Q: The target is a bacterial NIF system FeS cluster assembly NifU N-terminal domain-containing protein: MIIDHLEDNQVFESTKLVDHFLNPRNVGIIEGTSYQAIVGDPKCGDYIELYIKIDDEKLTDIKYLVYGCMGAIATSSALTEIAKNKTITEALKITDNDVISFLGGIPEHKKHCSLLGVLALQLALKKYIEVKSNEEGV

The starting antibody Fv, with heavy (HC) and light (LC) chains each numbered sequentially, is: VH: QITLKESGPTLVKPTQTLTLTCTVSGFSLRTEIVHWIRQPPGKALEWLGVIFWNGKKHYNAAFMSRLTITKDNSKNQVVLTMNNMDPVDTATYYCARPINVSKGFAYWGQGTLVTVSS VL: DIQMTQSPSSLSASVGDRVTITCKASQDIDDPLAWYQQKPGKAPKLLIYDADFLHTGVPDRFSGSGYGTDFTFTISSLQPEDIATYFCQQYRYDDLTFGQGTKLEIK

Modelled complex:
């Protein structure tokens, strides 16, 4: 929440965290040819299903469904915006700090929620790389 | 508009099976989750269980032996089945949906009172 | 199961008063905690989520705070329409659990 010399009614609208929670980007599934990763367990906390579509070594589509707190939703939304249209090499380098920075920071007491999306993306990318390695090994 | 509406019998005899249907509108069961929650008269709310978009289910341990939740994505329906009903199961039954797949329940059905008596 | 214990069980206050209700979790839940308002014969209405975030359309006289096990819900200036039962709910861990409620009345 940013409060400075601005009007009071702008406090929540200037917070990217709240915006990505209330208006999450790229929610859904990818039907057809895609790679999926599932991270987490609803019984133990946050849970994400992440889908990626790759054409010519670029992530041309990325979708997710997330079950969790505000931070889990917002960071998953932010991750997909960062990763969209990246090459595989670029996407593998995305970190939790990149997501937090994109959101303009996360309040200290909300930071516990932030990590599932990056791990899910790495796992989905690993599946793609393994499939491609097997195809080329033939 | 997002809506949920519970339907089914309002009176059930002891030992019978209760079946309630939650009909949803304004969102897809392919991408959202639905919970069942009940409230005995004058008492706290009790969470019964949830069904996820992929059909995965989680039930409250106290009810899991007699509780089943199913859904039909094309009919926009989530169905609660509870076996071996007892008078202590008399409650208002709600279906509810969280905000943007979170667990904070922003959307509730109107509820249906189910009375279990002879 | 995580028990949610509210204090007080009932409360009487005057219009304009500051009202505070507490909710204690039997173990650490971080901050996935919601506050609801329920009027007789109605479904619960979500007011606060993740301990301190105001749900869209809820008046700003309502607020929440807390982390871990101790949570507070506040109405800064009580209005006549705030007569209801208020309860907390944790959603950090399944099975999801609700507080027993605090009945709020106007003097």

A: All structures and binding outcomes here are predicted, not measured.

Q: What happens with HC S102->G and LC F53->I together?

A: The mutant ranks far lower, so the starting design remains the reference. HC S102 only grazes target F21, G68 and I73, while LC F53 lies against target V18, M70 and K110. Losing the ring and loosening CDR-H3 could both matter, but the mutant has no reliable pose to show it.

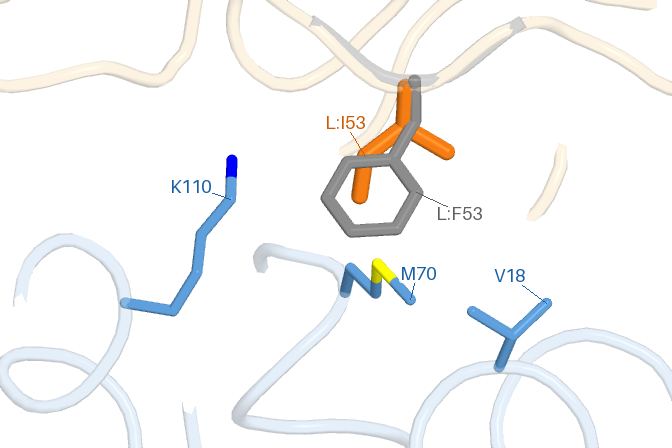
LC F53->I on the reference pose, with the old side chain gray, the new one orange, and target V18, M70 and K110 blue. Here and below, any dashes link polar atoms that lie close in one sampled model; the text counts only contacts that most of the models share.

Q: And HC N100->G?

A: It is expected to hurt badly. This CDR-H3 asparagine hydrogen-bonds to the backbone of target F21 and L22 and rests against P24. The mutant's placement is uncertain, but glycine has no side chain to offer and probably makes the loop floppier.

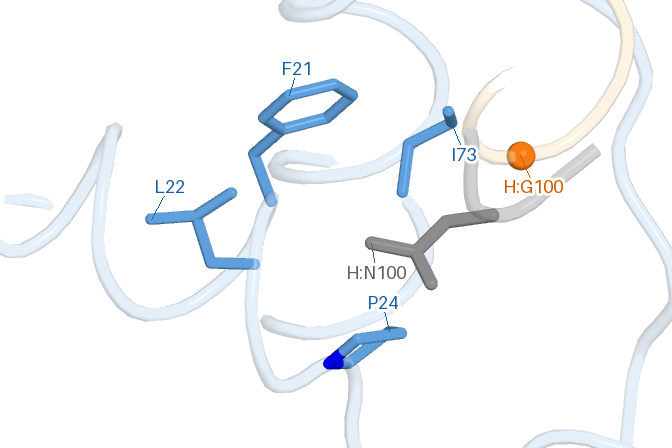
HC N100->G on the reference pose, near target F21, L22 and P24.

Q: What about HC I33->V?

A: That ranks lower. In CDR-H1, I33 leans on target Y67. Valine is one carbon smaller and may reach the ring less well, though no dependable structure confirms this.

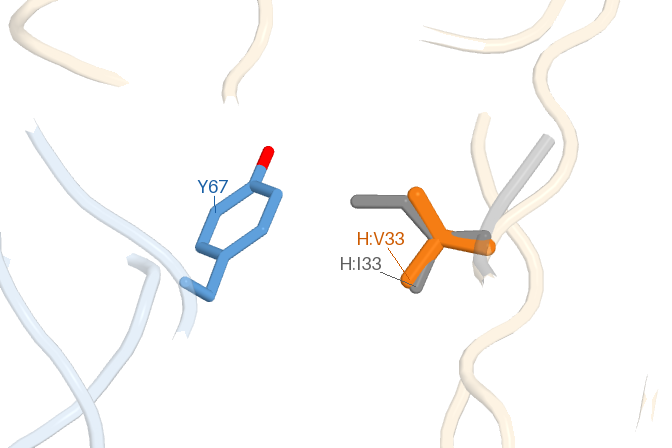
HC I33->V beside target Y67.

Q: How do HC S102->H and LC D31->G fare?

A: They are predicted to destabilize the complex. Glycine removes the CDR-L1 carboxylate that pairs with target K110, and histidine may crowd the serine's spot near target F21 and I73. The binding geometry is unresolved, and neither edit can be blamed alone.

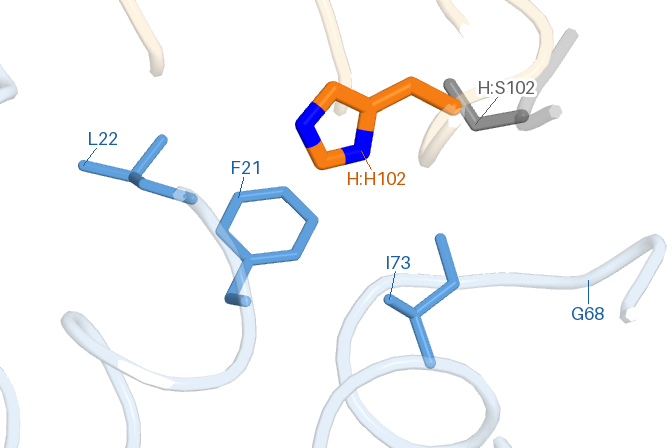
HC S102->H among target F21, L22, G68 and I73.

Q: What does HC W53->V do?

A: It is expected to hurt. This CDR-H2 tryptophan spans target strand residues Y47, E49, L65 and V66, and hydrogen-bonds to E49. The mutant cannot be placed confidently, but valine has no side-chain donor and presumably covers much less surface.

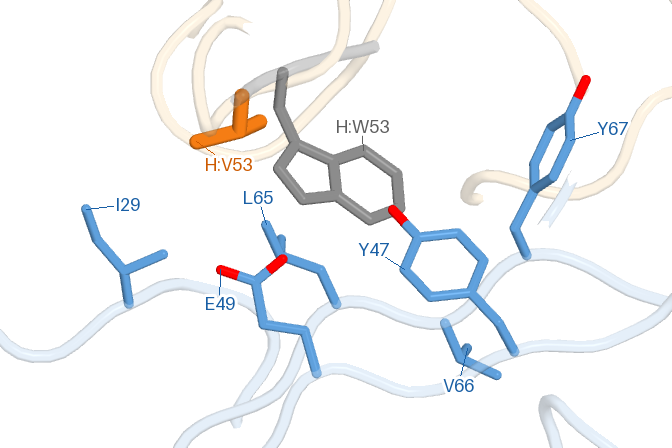
HC W53->V with target Y47, E49, L65 and V66.

Q: And LC F53->I by itself?

A: It ranks lower, again without a trustworthy pose. A flat ring may suit target helix residues V18, M70 and K110 better than a branched chain. The drop is smaller than when HC S102->G accompanies it, suggesting that the glycine carries its own cost.

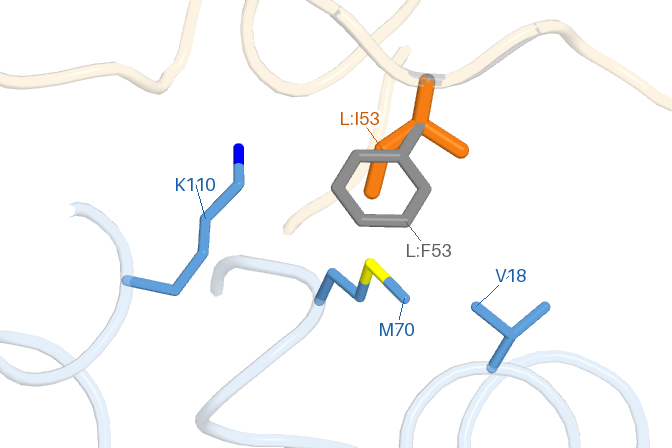
LC F53->I overlaid on the reference pose, by target V18, M70 and K110.

Q: What comes of HC V101->N?

A: It ranks higher and becomes the reference. Valine sits against target V66, whereas asparagine's backbone hydrogen-bonds to the backbone of target G68. Since that bond joins main chains, the new side chain probably acts indirectly, by favoring a suitable CDR-H3 shape.

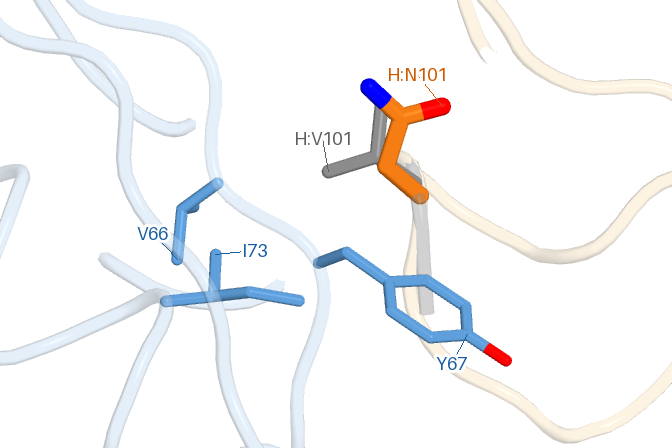
HC V101->N near target V66, Y67 and I73.

Q: From there, what about HC K103->Y?

A: This is predicted to stabilize the complex and is carried forward. Lysine contacts target Y67, while tyrosine covers Y67, G68 and C69. Nearby, HC S102 gains a hydrogen bond to the target G68 backbone, although LC D52 loses one to target H109. The broad ring plausibly seats CDR-H3 better where the target's strand runs into a loop.

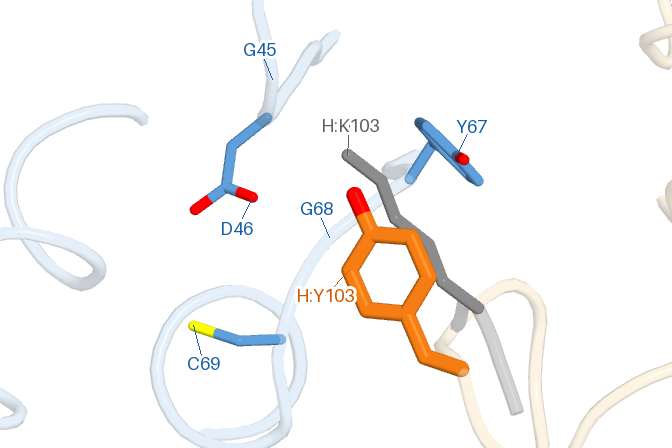
HC K103->Y with target D46, Y67, G68 and C69.

Q: How about HC F52->Y with HC N100->I?

A: The pair ranks far lower. In the reference, HC F52 touches target P42 and Y67, and HC N100 bonds to the backbone of target F21 and L22. Isoleucine's side chain cannot hydrogen-bond, which fits the earlier glycine result. Without a credible pose, though, the added hydroxyl at HC 52 remains a suspect too.

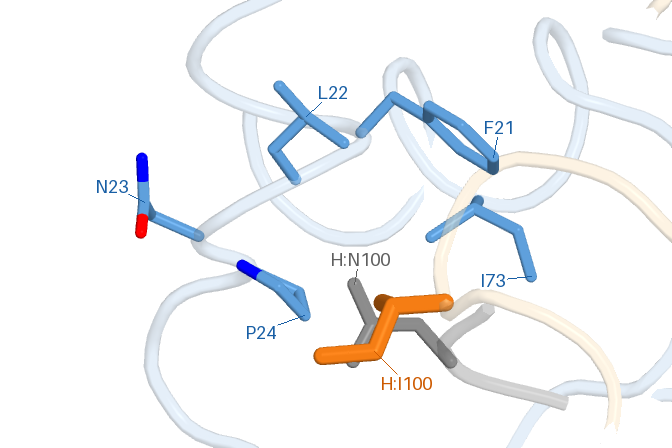
HC N100->I on the reference pose, beside target F21, L22 and P24.

Q: And HC Y103->F with LC D31->N?

A: The ranking is about level, and the reference stays. Phenylalanine still covers target Y67, G68 and C69, while LC N31 replaces the salt bridge to target K110 with a hydrogen bond. Both the hydroxyl and the charge seem dispensable, unless the edits offset each other.

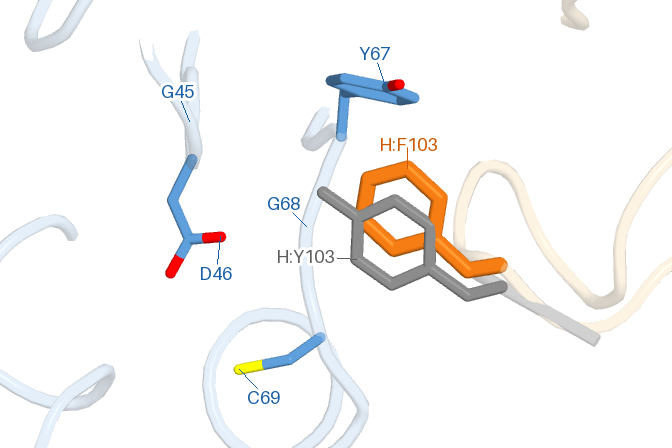
HC Y103->F against target Y67, G68 and C69.

Q: What does LC D50->E change?

A: It is expected to make little difference and is not kept. In the reference, this CDR-L2 aspartate forms a salt bridge with target K110. The longer glutamate contacts target M70 and hydrogen-bonds to its backbone, while its own backbone bonds to K110. That looks like an even trade.

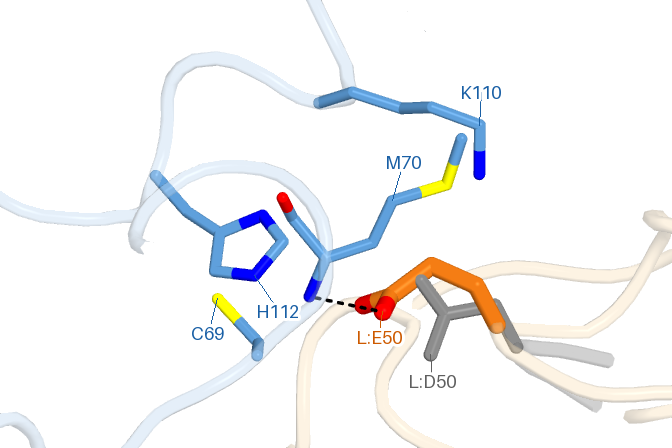
LC D50->E near target C69, M70, K110 and H112.

Q: What about HC K57->T with LC P32->E?

A: Together they are expected to help, and both enter the reference. HC K57 only brushes target K43, and threonine makes no lasting contact. LC P32 has no steady partner, and glutamate just reaches target C69. These contacts do not explain the gain. A more negative binder might suit target K43 and K110, but neither edit is isolated.

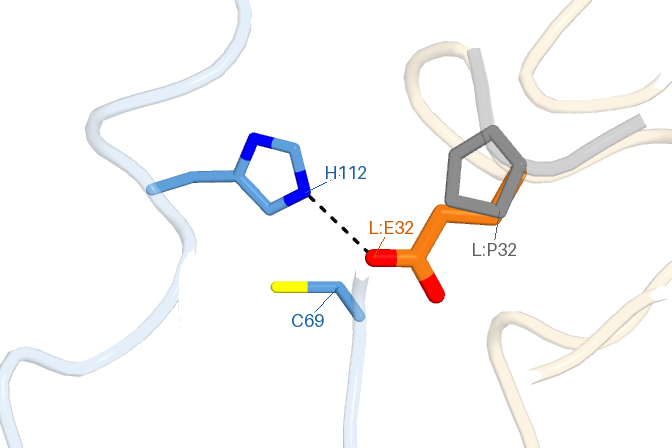
LC P32->E near target C69 and H112.

Q: How do HC Y103->T and LC D94->V compare?

A: They are predicted to destabilize the complex greatly. Threonine loses the ring's hold on target Y67, G68 and C69. In CDR-L3, valine settles against target K43, which aspartate only skims. The pose shifts, breaking the bond from HC N54 to target Y47 and parting LC Y49 from target M70 and LC F53 from target V18. The missing ring is a plausible cause, but either edit may contribute.

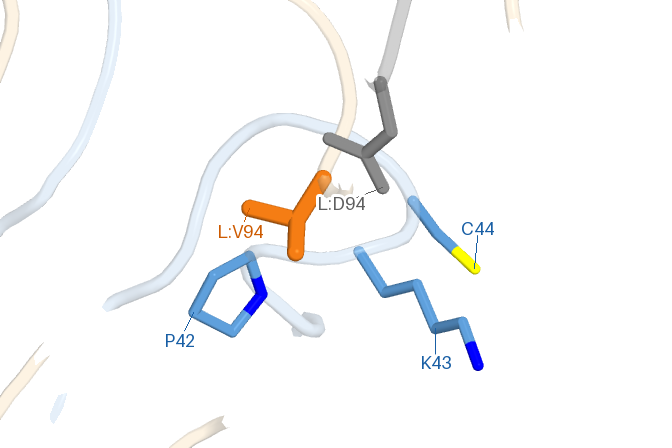
LC D94->V beside target P42, K43 and C44.

Q: And HC Y103->M?

A: It ranks far lower. Methionine touches target F21 and C69 but leaves Y67 and G68. HC S102 also loses target I73, and LC F53 loses target V18. Hydrophobicity alone apparently cannot replace a flat ring here.

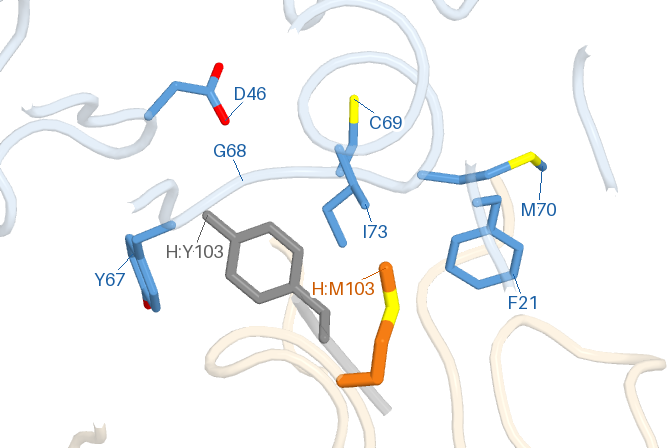
HC Y103->M among target F21, Y67, G68 and C69.

Q: What happens with HC Y103->K?

A: Restoring lysine is expected to hurt, so tyrosine stays. Lysine contacts target Y67 and G68 and adds a salt bridge to D46, but gives up C69. HC S102 also loses its bond to target G68 and its contact with I73. The charge pair seems not to repay those losses, though staying on target Y67 may explain why lysine costs less than methionine.

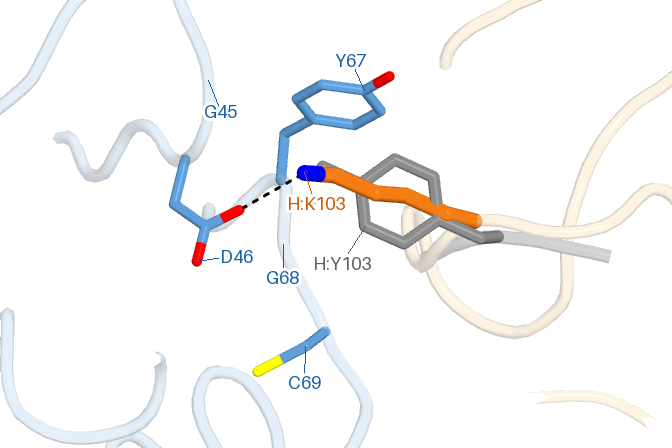
HC Y103->K with target D46, Y67, G68 and C69.

Q: Which design ranks highest overall?

A: The one carrying HC K57->T, HC V101->N, HC K103->Y and LC P32->E. It ranks far above the start, with a confidently predicted interface: VH: QITLKESGPTLVKPTQTLTLTCTVSGFSLRTEIVHWIRQPPGKALEWLGVIFWNGKTHYNAAFMSRLTITKDNSKNQVVLTMNNMDPVDTATYYCARPINNSYGFAYWGQGTLVTVSS VL: DIQMTQSPSSLSASVGDRVTITCKASQDIDDELAWYQQKPGKAPKLLIYDADFLHTGVPDRFSGSGYGTDFTFTISSLQPEDIATYFCQQYRYDDLTFGQGTKLEIK

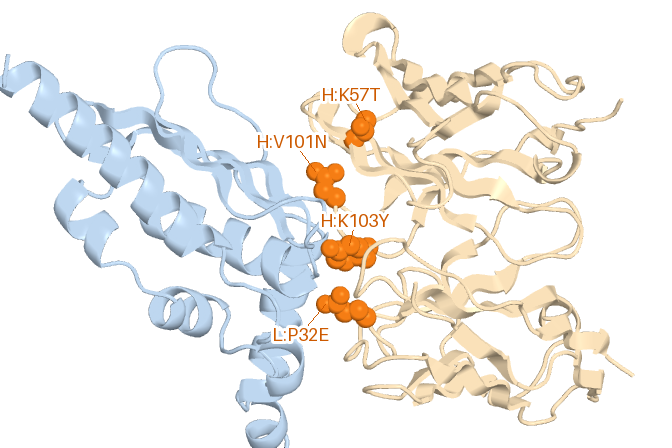
The whole final complex, with the target pale blue, the binder pale orange, and side chains that differ from the start as orange spheres.

Q: What does this target want from a binder?

A: The predictions favor a CDR-H3 that combines hydrogen bonds to the target backbone with an aromatic ring. HC N100 bonds to target F21 and L22, while HC N101 and the small HC S102 bond to target G68. At HC 103, tyrosine, or probably phenylalanine, covers target Y67 through C69.

Around that loop, they favor bulky side chains: HC W53 across the target strands, HC I33 on target Y67, and LC F53 on target V18 and M70. Acidic or polar residues at LC 31 and 50 suit the area around target K110, with some latitude. HC T57 and LC E32 are favored as a pair, for unclear reasons.

They argue against shrinking HC I33 or W53, stripping the amide from HC N100, and replacing the rings at HC 103 or LC 53 with nonaromatic side chains, even hydrophobic ones.